Side-chain swaps in an antibody against a putative pterin-4-alpha-carbinolamine dehydratase

The starting design is an antibody Fv that lies across the strands and neighboring helices of its target, a putative pterin-4-alpha-carbinolamine dehydratase from Flavobacteriaceae. All structures and outcomes here are computed predictions, untested by experiment.

Target: MEKLTPSSIQERIQKLPGWTYNGNAIETQLKFKDFKEAFSVMTRIAFECEALNHHPDWKNVYNQLHIALNTHDVQGITDKDFALAHKIQDILSD

Starting design: VH: EVQLVQSGAEVKKPGESLKISCKGSGYTFTSHFIGWVRQMPGKGLEWMGYIFPNDGFTRYSEKFKVQVTISADKSISTAYLQWSSLKASDTAMYYCARLDRGGGPFFYFDVWGQGTLVTVSS VL: DIVMTQTPLSLSVTPGQPASISCRSSQSSPLKKIEISPHWYLQKPGQSPQLLIYEDSNRASGVPDRFSGSGSGTDFTLKISRVEAEDVGVYYCMQSFGGLLTFGQGTKVEIK

Predicted structure:
Amino acid sequence: MEKLTPSSIQERIQKLPGWTYNGNAIETQLKFKDFKEAFSVMTRIAFECEALNHHPDWKNVYNQLHIALNTHDVQGITDKDFALAHKIQDILSD
Amino acid sequence: EVQLVQSGAEVKKPGESLKISCKGSGYTFTSHFIGWVRQMPGKGLEWMGYIFPNDGFTRYSEKFKVQVTISADKSISTAYLQWSSLKASDTAMYYCARLDRGGGPFFYFDVWGQGTLVTVSS
Amino acid sequence: DIVMTQTPLSLSVTPGQPASISCRSSQSSPLKKIEISPHWYLQKPGQSPQLLIYEDSNRASGVPDRFSGSGSGTDFTLKISRVEAEDVGVYYCMQSFGGLLTFGQGTKVEIK
Repeated sequence: MEKLTPSSIQERIQKLPGWTYNGNAIETQLKFKDFKEAFSVMTRIAFECEALNHHPDWKNVYNQLHIALNTHDVQGITDKDFALAHKIQDILSD
Repeated sequence: EVQLVQSGAEVKKPGESLKISCKGSGYTFTSHFIGWVRQMPGKGLEWMGYIFPNDGFTRYSEKFKVQVTISADKSISTAYLQWSSLKASDTAMYYCARLDRGGGPFFYFDVWGQGTLVTVSS
Repeated sequence: DIVMTQTPLSLSVTPGQPASISCRSSQSSPLKKIEISPHWYLQKPGQSPQLLIYEDSNRASGVPDRFSGSGSGTDFTLKISRVEAEDVGVYYCMQSFGGLLTFGQGTKVEIK
């Protein structure tokens, strides 16, 4: 899996409402109604992470969840990062 | 100590091109995004877009993405806002501002330039 | 796009009195499960804007504690516990969900 260029990231991130590029990762900040909703969503995401063998750098504080995705092996962003981001977006749209 | 210094006021005619600048100092220029904000006379603030100078990643407001080009030259710690063909409706104050995230992913403008007044009149 | 609507658009305040500015988002986000955390700016007469509050309730460095932010869902508020003469200017809320930034239309605060 090869590291994506900035212009490729720019093009692809347009298809992911709520996601941003931070110079190192693609990331999203999520604020849920309550902790139960946040935890429920994290649980669903965790199953997708295991299925893809790709795991986020994420932080949950009460009803807030920050998710950052990059591919550590190439020190950049790859198709895997976008694949997981799209799975997360599907969960959030449900 | 962190400063953004913008180029001086411009008086232009419709159809002319223009490139205004924003020079950063007092911090590592490539470590932060630089955004551009328009303020039309007597009006509020409008975000136009931003750039990550380190790699040239840009993002634009949908309203502005075909009207302006945002660029940077990291070797001289400078960001640019550019029009290929100015309109009278481009008359406004233009601010550059540094984006920070405070440890989270929500961008906010923490340091602002002094503004560049652009006047476009026939 | 998330539209930020401020009320009131203009406010005249006697010095020492409290002021309250409302900012309402048109939606919580494009994703129904998430909410936003807006920021607040002050543009004093003849000056560039300056950050007051980031991420709903955090005061920027050097901002007096008479400024406070709060809110949830689509409804957010900036409060000034005691307005001083130096607080005159236009106040803007801004949301930054997904790295797409939208300002409110501004609230002009004047001394009566």

Residues are numbered sequentially along each chain, not by an antibody scheme. Heavy-chain CDR1 and CDR2 gather around target Y21, with CDR2 also reaching P6 and Q10, while heavy-chain CDR3 covers target E27 to Q29. Light-chain CDR1 runs beside target L30 to F32, and light-chain CDR3 sits by target G18. Each round is compared with the reference, the best design so far.

1. What happens with heavy-chain F57W, where the phenylalanine rests against target P6, I9, Q10 and Y21? Result: A large predicted loss, with no reliable placement of the antibody. The bigger ring may not fit between helix and strand.

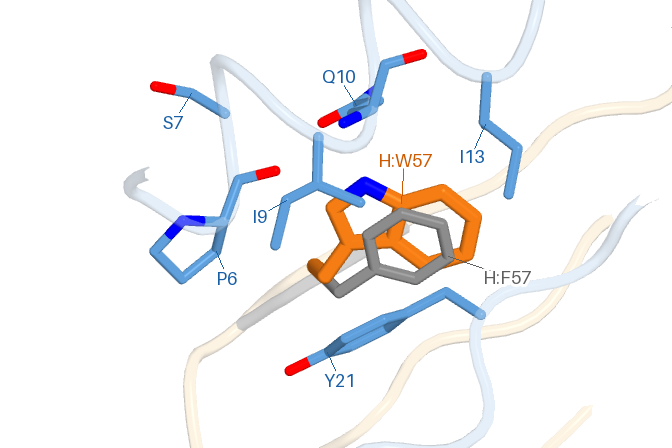
Heavy-chain F57W, old side chain in gray and new in orange, with target P6, I9, Q10 and Y21 in blue. Throughout, dashed lines are the polar contacts of just the one model drawn; the text goes by what most predictions agree on, which may be fewer bonds.

2. Light-chain G99 only grazes target T20. What does G99Y do? Result: It is predicted to weaken binding greatly, and no dependable pose emerges. The loop probably lacks room for a ring or needs glycine's flexibility.

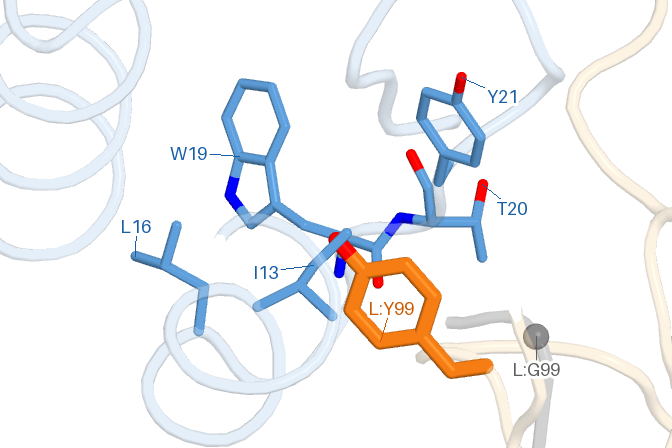
Light-chain G99Y near target W19, T20 and Y21.

3. Heavy-chain D55 touches target P6 and hydrogen-bonds to Y21, while heavy-chain T58 hydrogen-bonds to target Q10. How do D55R and T58L fare together? Result: Predicted binding is about unchanged, and the reference stays. The antibody shifts, the arginine bonding to the backbone of target G23 and the leucine's backbone to target Q10 and Q14. The new contacts seem to offset those lost.

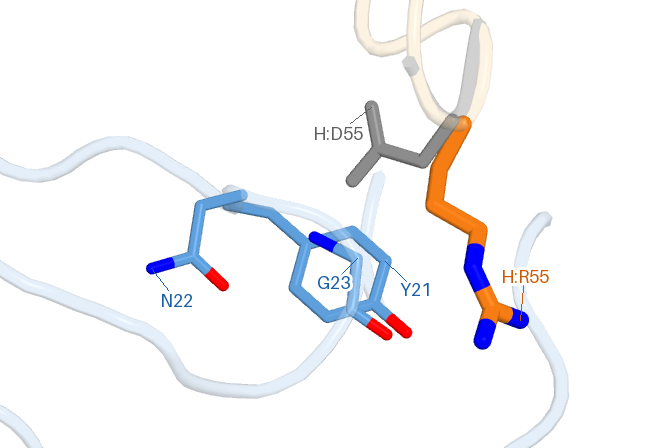
Heavy-chain D55R beside target Y21, N22 and G23.

4. Heavy-chain F33 lies on target Y21 and N22, and light-chain L31 on target L92. What follows from F33I with L31R? Result: A predicted loss, with the pose left uncertain. Removing the ring or putting a charge beside a leucine could each contribute.

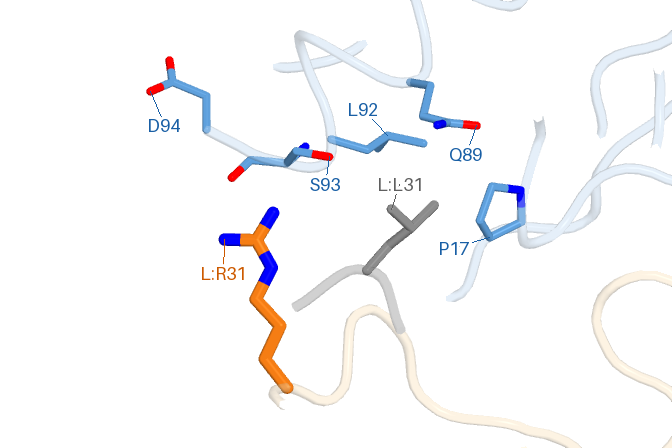
Light-chain L31R near target P17, L92 and D94.

5. How does light-chain I34Y fare, given that the isoleucine leans on target L30? Result: The swap is predicted to destabilize the complex severely. No trustworthy pose remains, perhaps because the ring crowds the loop against the target strand.

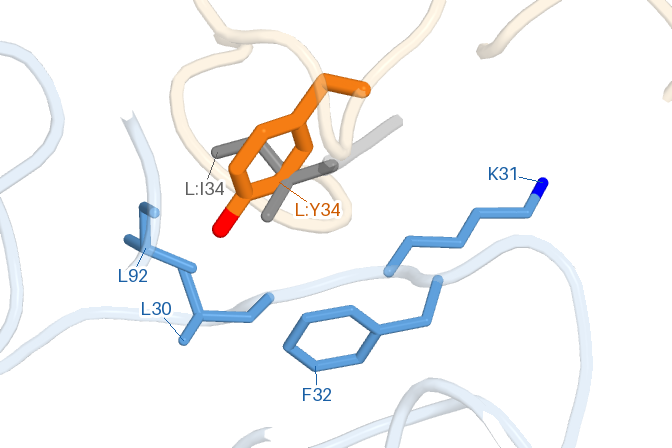
Light-chain I34Y with target L30, K31, F32 and L92.

6. What if light-chain I34M, at that same contact with target L30, is paired with light-chain G98L, where glycine skims target G18, W19 and T20? Result: A large predicted loss, without a settled pose. Either the longer methionine or the added leucine may be hard to accommodate.

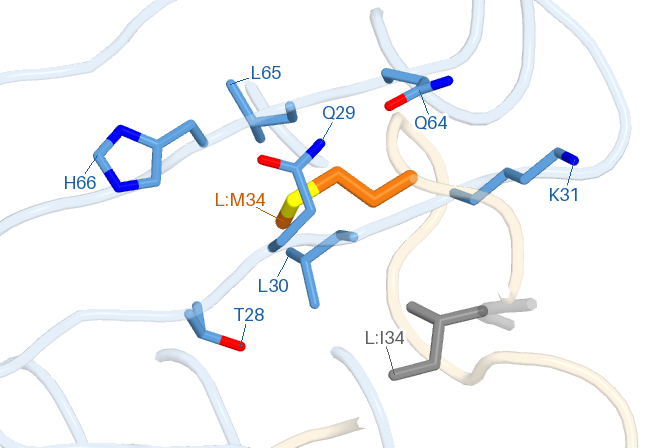
Light-chain I34M near target Q29, L30 and K31.

7. Heavy-chain F33 and F57 both press on target Y21. What comes of F33V with F57Y? Result: The pair is predicted to weaken binding sharply, and the antibody cannot be placed with confidence. Valine offers less surface and tyrosine may bury a polar hydroxyl, but their effects cannot be separated.

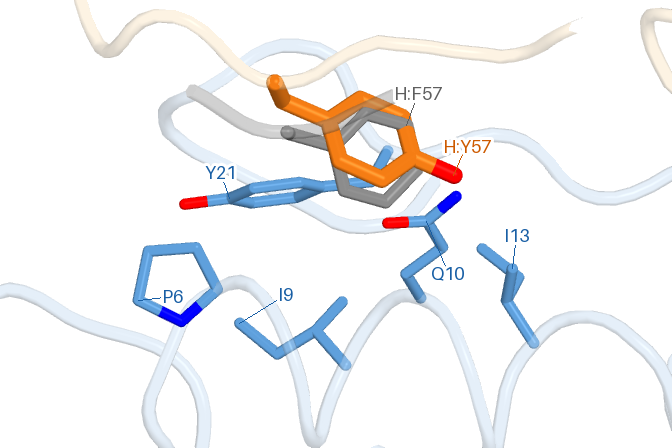
Heavy-chain F57Y among target P6, I9, Q10 and Y21.

8. What does light-chain I34W do at the isoleucine's contact with target L30? Result: A large predicted loss, with no clear pose. Taken with the tyrosine in round 5, this suggests that aromatic side chains are too bulky here.

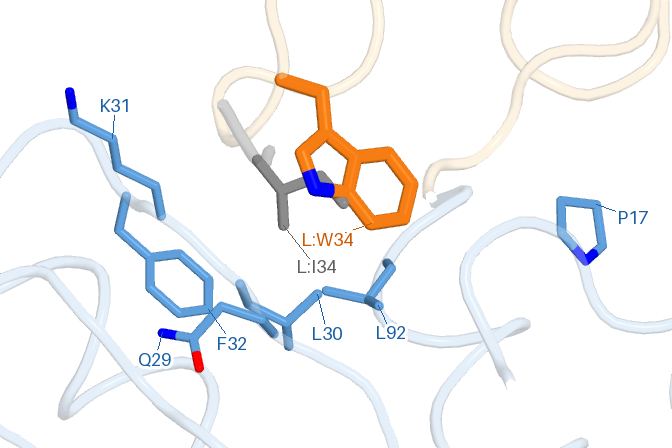
Light-chain I34W with target L30, K31, F32 and L92.

9. Heavy-chain F57 sits between the target's first helix and Y21, and light-chain E35 shares a backbone hydrogen bond with target K31. What is the effect of F57L with E35Q? Result: They are predicted to destabilize the complex greatly, leaving its geometry unresolved. Lost aromatic packing is a plausible cause, though neither swap is tested alone.

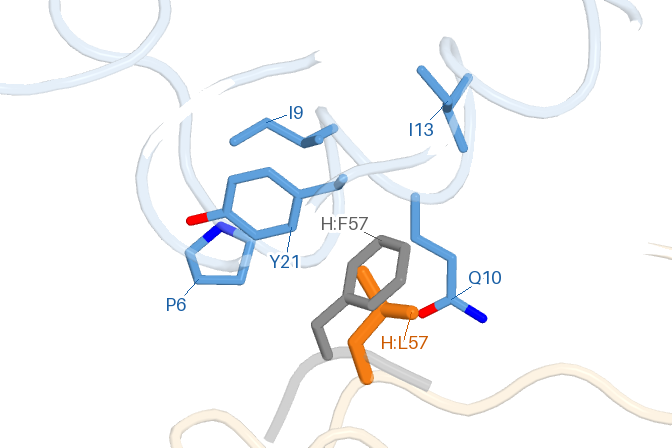
Heavy-chain F57L among target P6, I9, Q10 and Y21.

10. How about heavy-chain F57I, in that same niche by target Y21, with light-chain G98L, where glycine lightly meets target G18 to T20? Result: The predicted loss is large and no pose is reliable. Isoleucine may be a poor substitute for a flat ring, and leucine may crowd the light-chain loop.

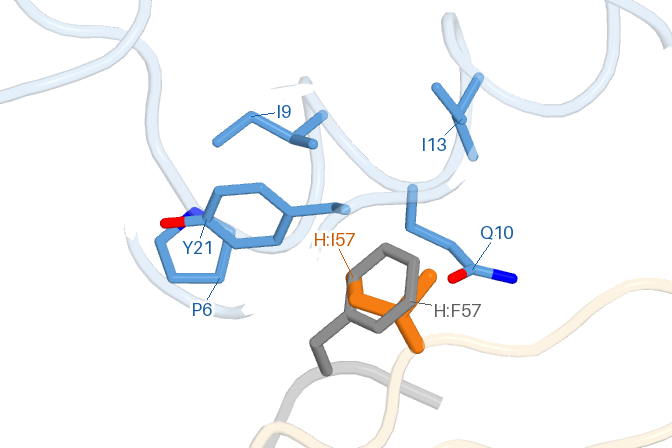
Heavy-chain F57I among target P6, I9, Q10 and Y21.

11. Light-chain E35 meets target K31 backbone to backbone. What does E35L do? Result: A large predicted gain, and this design becomes the reference. The leucine nestles against target Q29 and K31, whose side-chain carbons probably suit a nonpolar neighbor better than a carboxylate that must shed water. Target T20 gains packing from heavy-chain F107 and a hydrogen bond from the light-chain G99 backbone. Meanwhile, light-chain P30, L31 and I34 release target P17, L92 and L30, respectively.

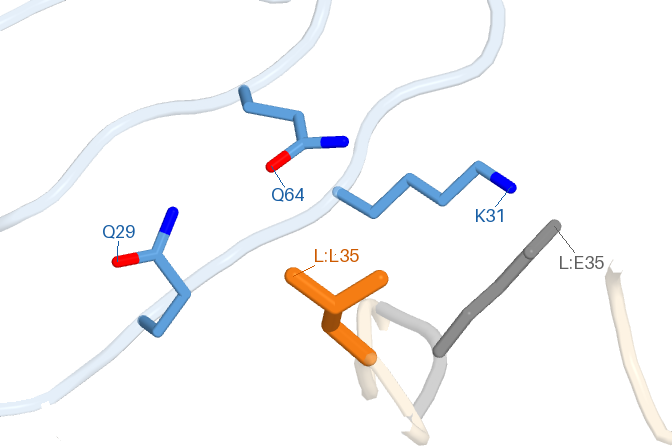
Light-chain E35L beside target Q29, K31 and Q64.

12. Light-chain K33 now touches target L30 and F32, pairs with the K31 backbone and forms a salt bridge to E37. Light-chain I34 just brushes target K31. What happens with K33Y and I34V? Result: The pair is predicted to strengthen binding and joins E35L in the reference. The tyrosine keeps the backbone bond, hydrogen-bonds to target E37 and spreads over L30, K31, F32, E37 and L92, while the valine hardly touches the target. Light-chain K32 also bonds to the backbone of target D94, and light-chain L35 reaches target Q64. Broader packing may explain the gain, but neither swap can be credited alone.

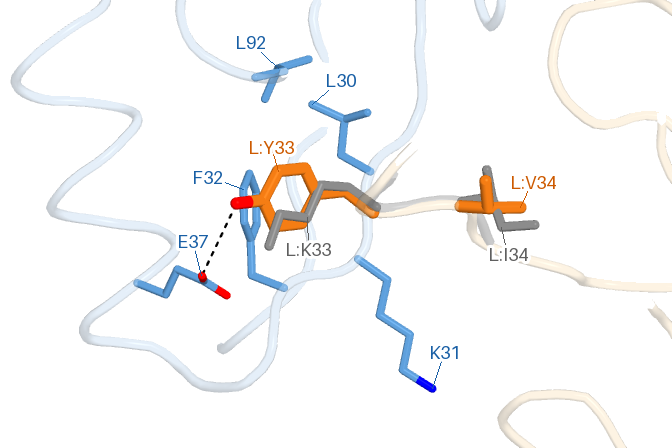
Light-chain K33Y and I34V with target L30, K31, F32, E37 and L92.

13. Heavy-chain F33 covers target Y21 to G23, and heavy-chain F52 rests on target G23. How do F33D and F52M fare? Result: A large predicted loss. The methionine finds target Y21 and N22, but the aspartate makes no lasting contact. Despite some new contacts elsewhere, the salt bridge from heavy-chain R101 to target E27 disappears, as do hydrogen bonds to the target backbone at W19 and D94. This patch seems to prefer flat rings.

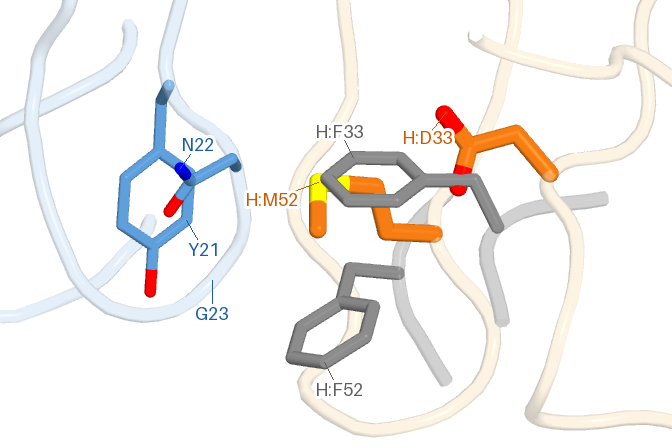
Heavy-chain F33D and F52M beside target Y21, N22 and G23.

14. Light-chain F97 lies against target G18, and the light-chain G98 backbone bonds to target T20. What do F97R and G98Q bring? Result: They are predicted to weaken binding greatly. The antibody adopts a different pose, with the arginine scarcely reaching target Q29 and the glutamine bonding to target Q89. Together, these long polar side chains probably disrupt the loop's close fit.

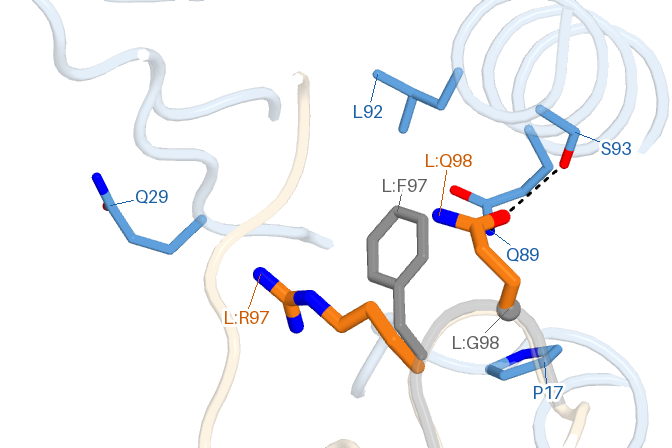
Light-chain F97R and G98Q with target P17, Q29 and Q89.

15. What does heavy-chain F33Q do alone, replacing the ring over target Y21 to G23? Result: It is predicted to destabilize the complex. The glutamine makes only faint contact with target Y21. Heavy-chain Y50 gains a hydrogen bond to target T20, but light-chain G98 and G99 lose theirs, and heavy-chain R101 leaves target N22. The ring may therefore help seat the neighboring loops.

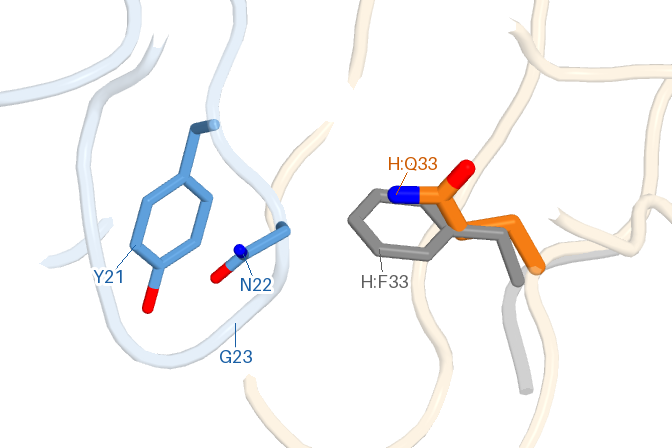
Heavy-chain F33Q beside target Y21, N22 and G23.

The best design is the reference from round 12, carrying light-chain K33Y, I34V and E35L with the heavy chain unchanged. It shows a large predicted gain over the start, and its interface is modelled with confidence.

Final design: VH: EVQLVQSGAEVKKPGESLKISCKGSGYTFTSHFIGWVRQMPGKGLEWMGYIFPNDGFTRYSEKFKVQVTISADKSISTAYLQWSSLKASDTAMYYCARLDRGGGPFFYFDVWGQGTLVTVSS VL: DIVMTQTPLSLSVTPGQPASISCRSSQSSPLKYVLISPHWYLQKPGQSPQLLIYEDSNRASGVPDRFSGSGSGTDFTLKISRVEAEDVGVYYCMQSFGGLLTFGQGTKVEIK

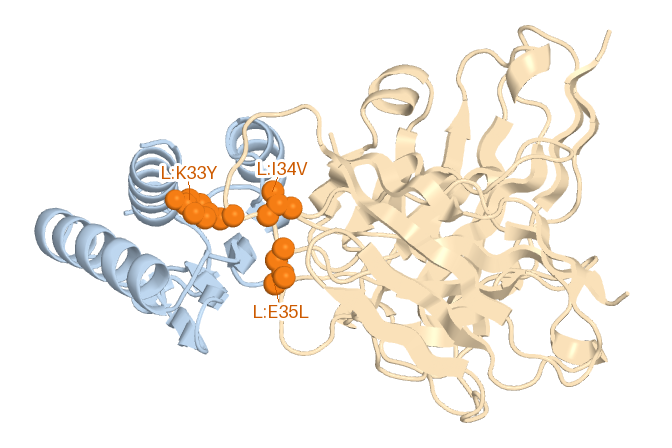
The final complex, with the target pale blue, the antibody pale orange and the side chains of light-chain K33Y, I34V and E35L as orange spheres.

What does this target want from a binder? Along its strand around K31, the predictions favor side-chain packing combined with a backbone hydrogen bond. The clearest case is nonpolar leucine at light-chain 35, against target Q29, K31 and Q64. They also favor tyrosine at light-chain 33, covering target L30, F32 and L92 and bonding to E37, together with compact valine at light-chain 34.

Around target Y21, the predictions favor keeping phenylalanine at heavy-chain 33 and 57. Heavy-chain F52 and light-chain F97 and G98 also look worth keeping, though they are changed only in pairs. Heavy-chain CDR3, never swapped, supplies packing and the salt bridge from R101 to target E27, while heavy-chain 55 and 58 tolerate the one pair tried. The predictions argue against aromatic rings at light-chain 34, bulk in place of the light-chain glycines beside target T20, and polar replacements for heavy-chain F33.